The target is a phage tail assembly protein from Achromobacter.

Target sequence: MSAKTITGKLSFGVEFDGQDHVEFELRLFTAGDNIAALMEVGPENGMRLSCAMLARALMRLGDIPKDALTYAFLAENLVDDDFDVLMLAQSELKKKLRLSSASSPTIGKPSPSLESTATASDVSGA

Starting binder sequence: SVERRFEAAAREIARLLPRVRRKVKEYKAAGRYEEYESLREKYRNWRDGHKQIVGLVKLVIAAGGDLEDMRKLLQVARRLIRVIRKEL

All structures and binding effects described here are computed predictions, and none has been measured.

## Step 1: R79Y

Binder R79, in helix 3, hydrogen-bonds to the backbone of target V41, lies against G42 and P43, and forms a salt bridge with E44. For the R79Y variant, predicted affinity falls sharply relative to the starting design. Tyrosine contacts P43 and hydrogen-bonds to E44, but the salt bridge and the bond to V41 disappear, which probably explains the loss. Binder I53 also leaves P43, and binder N45 shifts from target N45 to E44.

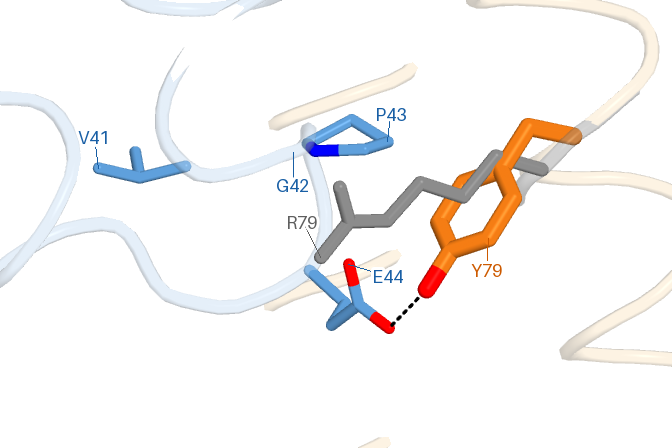
R79Y beside target V41, G42, P43 and E44, with the old side chain gray, the new one orange and target residues blue. Dashes in these pictures mark polar contacts in a single prediction; the text follows the consensus of the predictions, so the two can differ.

## Step 2: D69I

Binder D69, in helix 3, rests against target I35. Introducing D69I greatly decreases predicted affinity, and the binder cannot be placed reliably. Although isoleucine seems a natural partner for I35, the position may need a short, polar side chain.

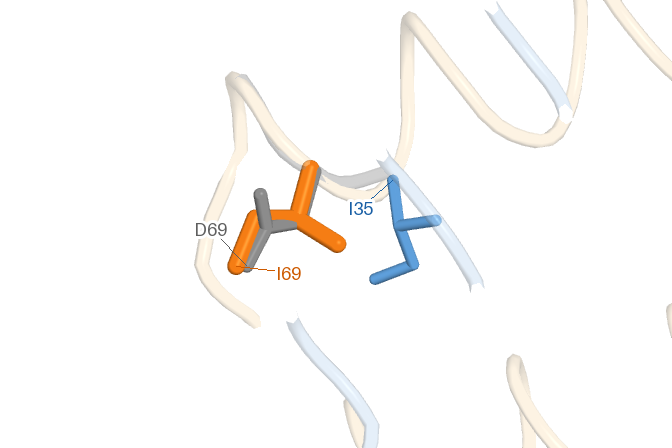
D69I near target I35, overlaid on the earlier pose.

## Step 3: G49F

Binder G49, in helix 2, only grazes target P43. The G49F variant shows much poorer predicted binding, with no dependable docking arrangement. Glycine probably leaves room for the target loop, which a phenyl ring would crowd.

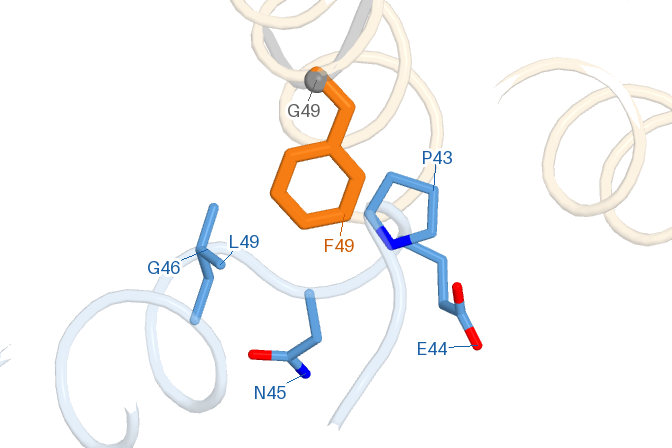
G49F overlaid on the earlier pose, with target P43, E44, N45, G46 and L49.

## Step 4: R79K

Lysine replaces the binder arginine that spans target V41 to E44. R79K is predicted to bind far worse than the starting design, and its placement is uncertain. Positive charge alone therefore seems insufficient: arginine's longer reach and broad guanidinium group may be needed to engage the V41 backbone and E44 together.

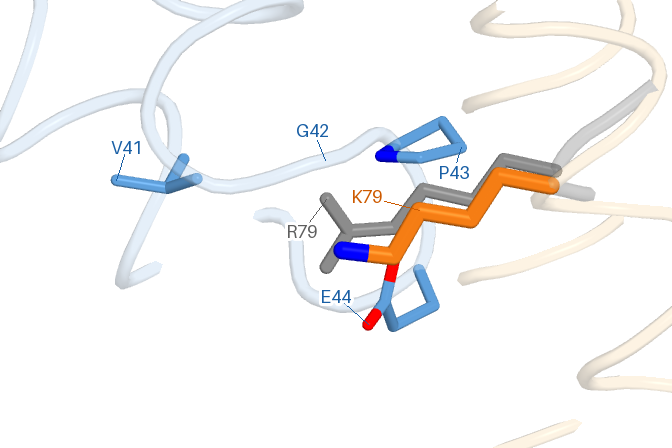
R79K with target V41, G42, P43 and E44.

## Step 5: R79P

The same arginine, which bridges the V41 backbone and E44 of the target, becomes proline. If R79P is introduced, binding is expected to weaken greatly. No convincing complex emerges. Like tyrosine and lysine, proline presumably cannot reproduce arginine's bonds, and it may also distort helix 3.

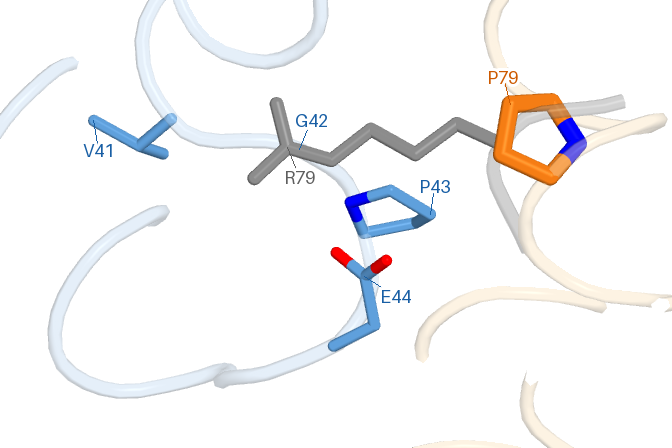
R79P with target V41, G42, P43 and E44.

## Step 6: L80A

Binder L80, in helix 3, sits against target P43. For the L80A variant, predicted affinity drops steeply, and the binding mode is unresolved. A methyl group is probably too small to cover the proline ring as leucine does.

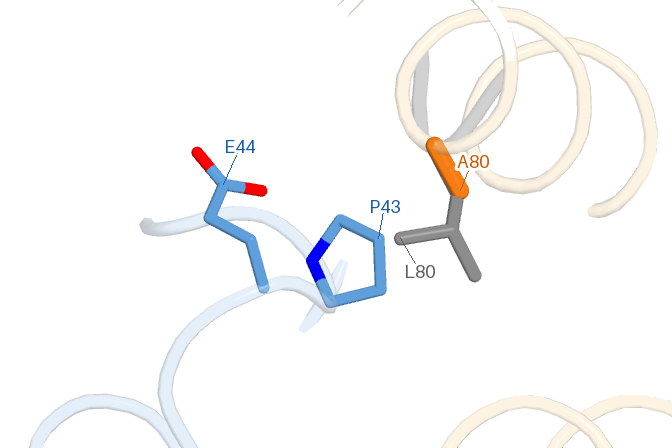
L80A near target P43 and E44, overlaid on the earlier pose.

## Step 7: Q75F

Binder Q75, in helix 3, makes only marginal contact with target M39. Introducing Q75F leaves predicted affinity about the same. The ring does settle against M39, but this contact may be too peripheral to matter. The mutation is not kept.

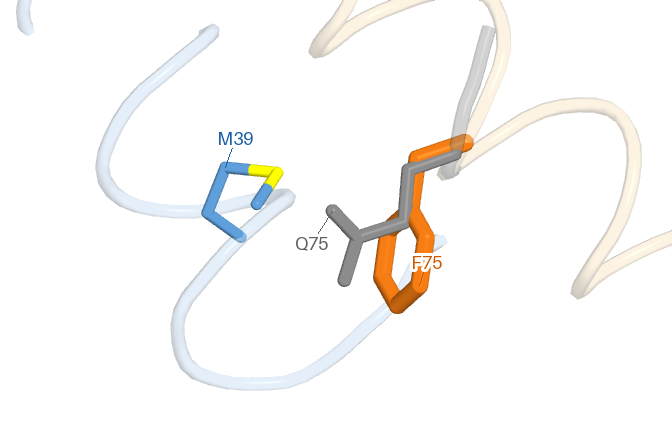
Q75F beside target M39.

## Step 8: L73N

Binder L73, in helix 3, makes a hydrophobic contact with target I35. The L73N variant shows far poorer modelled binding and has no reliable position on the target. A shorter, polar amide is probably a poor substitute for leucine against this nonpolar surface.

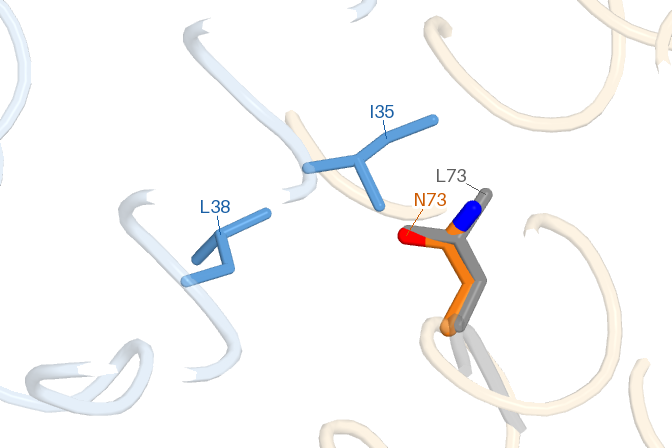
L73N overlaid on the earlier pose, with target I35 and L38.

## Step 9: I53Y

Binder I53, in helix 2, touches target P43. Compared with the starting design, I53Y is much worse in predicted binding, and the docking is uncertain. Aromatic rings often stack well on proline, but binder V76, R79 and L80 already surround P43, perhaps leaving too little room for tyrosine.

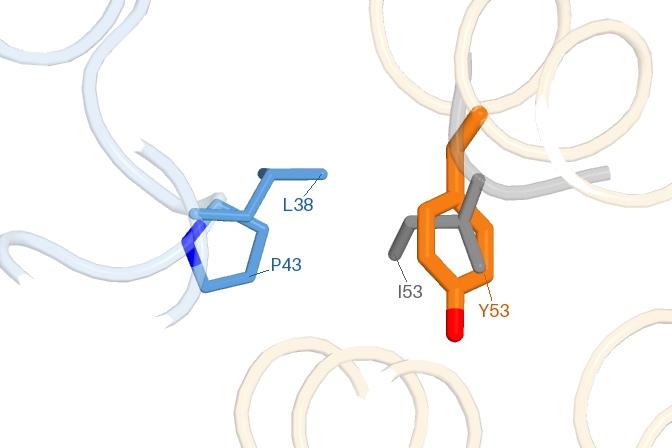
I53Y with target L38 and P43.

## Step 10: D69E

This mutation lengthens binder D69, which contacts target I35, by one methylene. With D69E, binding is expected to weaken. Glutamate still touches I35, but the binder shifts on the target. The loss is smaller than with isoleucine, suggesting that both the charge and the short length of aspartate help, though the contacts do not show how.

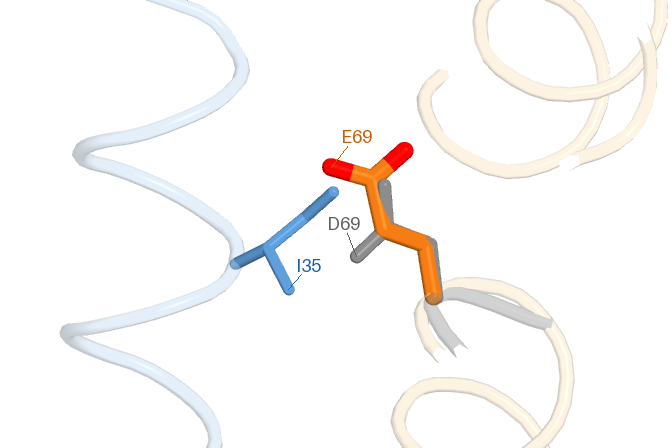
D69E near target I35, with the old binder overlaid on the new pose.

## Step 11: L59Q

Binder L59, in helix 2, has no consistent contact with the target. For the L59Q variant, predicted affinity stays roughly level. Glutamine likewise makes no lasting contact, so the position probably lies outside the working interface. The starting design remains the best design so far.

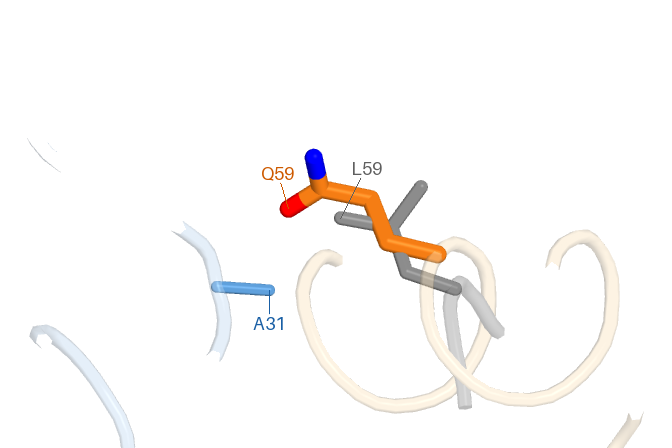
L59Q with target A31.

## Step 12: L73A

The binder leucine at 73, which lies against target I35, is shortened to alanine. Introducing L73A strongly decreases predicted affinity and leaves the complex poorly defined. Together with L73N, this suggests that the position needs nonpolar bulk, either to cover I35 or to support the binder's own helices.

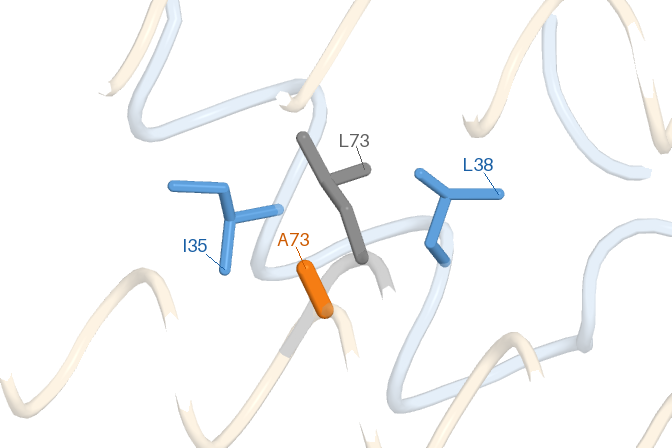
L73A with target I35 and L38.

## Step 13: W46Y

Binder W46, in helix 2, lies against target E44. The W46Y variant shows better predicted binding and becomes the best design so far. Tyrosine keeps the E44 contact, so the contacts alone do not explain the gain. A smaller ring with a polar hydroxyl may sit more comfortably beside the charged loop.

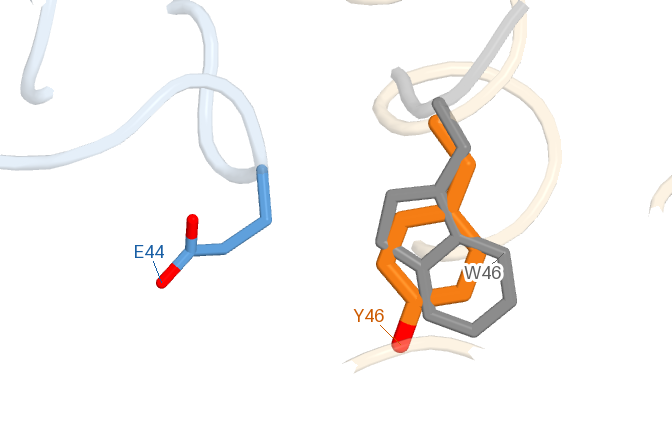
W46Y beside target E44.

## Step 14: L80I

In the design carrying W46Y, binder L80 contacts target P43 and E44. L80I is predicted to bind far worse than this design, and no trustworthy pose is found. Isoleucine matches leucine in size but branches nearer the backbone, so shape appears to matter alongside the bulk that alanine lacks.

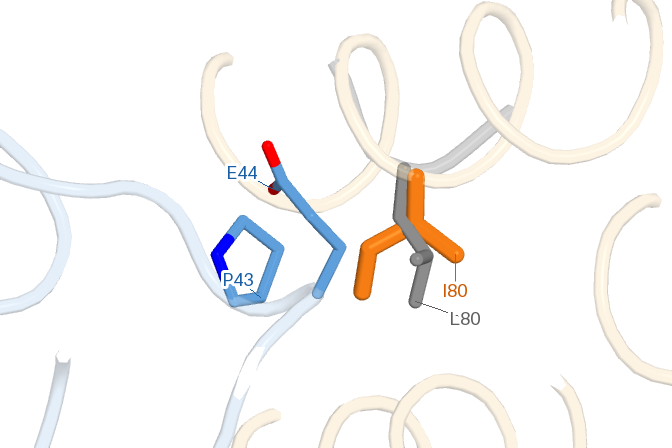
L80I near target P43 and E44, overlaid on the earlier pose.

## Step 15: Q52N

Binder Q52, in helix 2, hydrogen-bonds to target N34. If Q52N is added to W46Y, binding is expected to improve. Asparagine retains the hydrogen bond, so no new interaction accounts for the gain, although a shorter amide may make the same bond with less loss of flexibility. The double mutant becomes the best design so far.

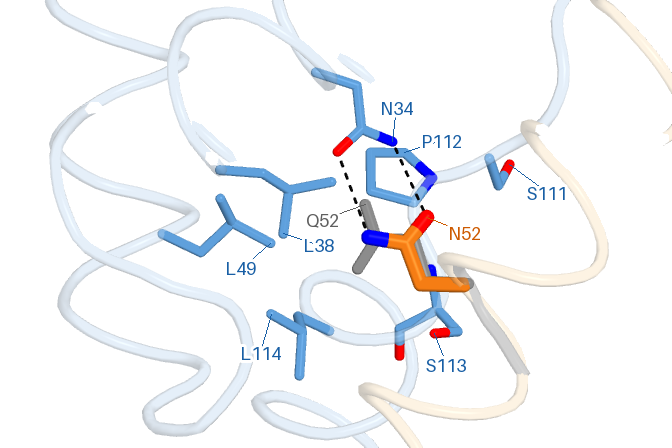
Q52N with target N34, L38, L49, S111, P112, S113 and L114, the old binder overlaid on the new pose.

## Step 16: L80N

In the double mutant, binder L80 still lies against target P43 and E44. For the L80N variant, predicted affinity falls sharply relative to the best design so far. Asparagine keeps the P43 contact but loses E44. The results for alanine, isoleucine and asparagine together suggest a need for leucine's combination of reach, shape and hydrophobicity.

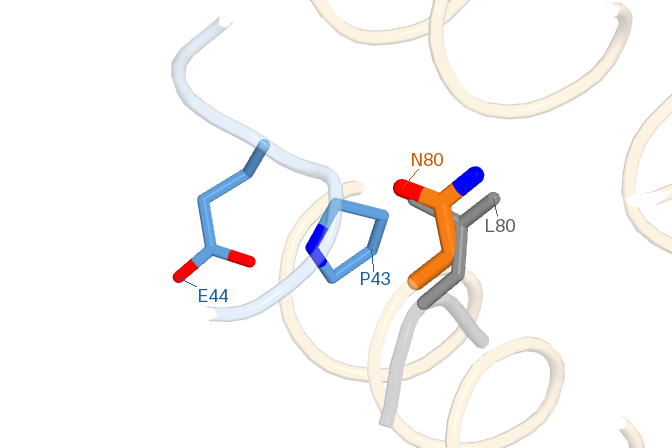
L80N with target P43 and E44.

## The final design and the target's preferences

The best design overall carries W46Y and Q52N. It is predicted to bind far better than the starting design, with a confidently modelled interface.

Final binder sequence: SVERRFEAAAREIARLLPRVRRKVKEYKAAGRYEEYESLREKYRNYRDGHKNIVGLVKLVIAAGGDLEDMRKLLQVARRLIRVIRKEL

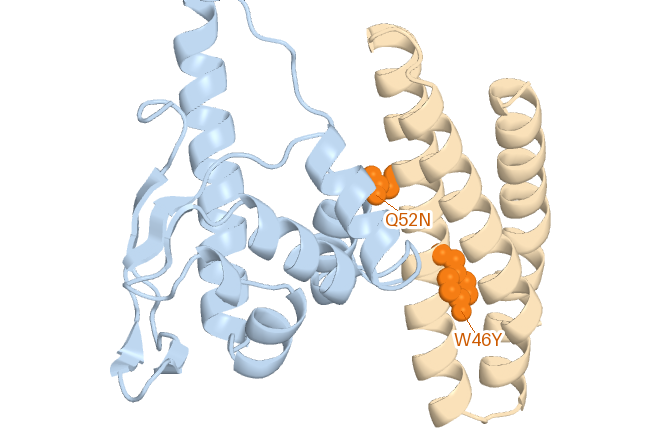
The final complex, with the target pale blue, the binder pale orange and the side chains that differ from the start as orange spheres.

The predictions favor a binder that grips both the target loop around P43 and E44 and the adjoining helix bearing N34 and I35. At the loop, they favor arginine at binder position 79 to link the V41 backbone with E44, leucine at 80 and isoleucine at 53 against P43, and glycine at 49 to leave space. Tyrosine is preferred to tryptophan at 46, beside E44.

Along the target helix, they favor a short amide at binder position 52 to hydrogen-bond with N34, and leucine at 73 and aspartate at 69 against I35. Binder N45, L56, K72, V76 and V83 also line the interface but are not varied, while positions 59 and 75 each tolerate the substitution tried, without benefit.

The changes to avoid, on these predictions, are replacing R79 even with lysine, shrinking or reshaping the leucines, placing aromatic rings at 49 or 53, and making 69 longer or hydrophobic. Both predicted gains come from slightly smaller side chains that preserve an existing contact.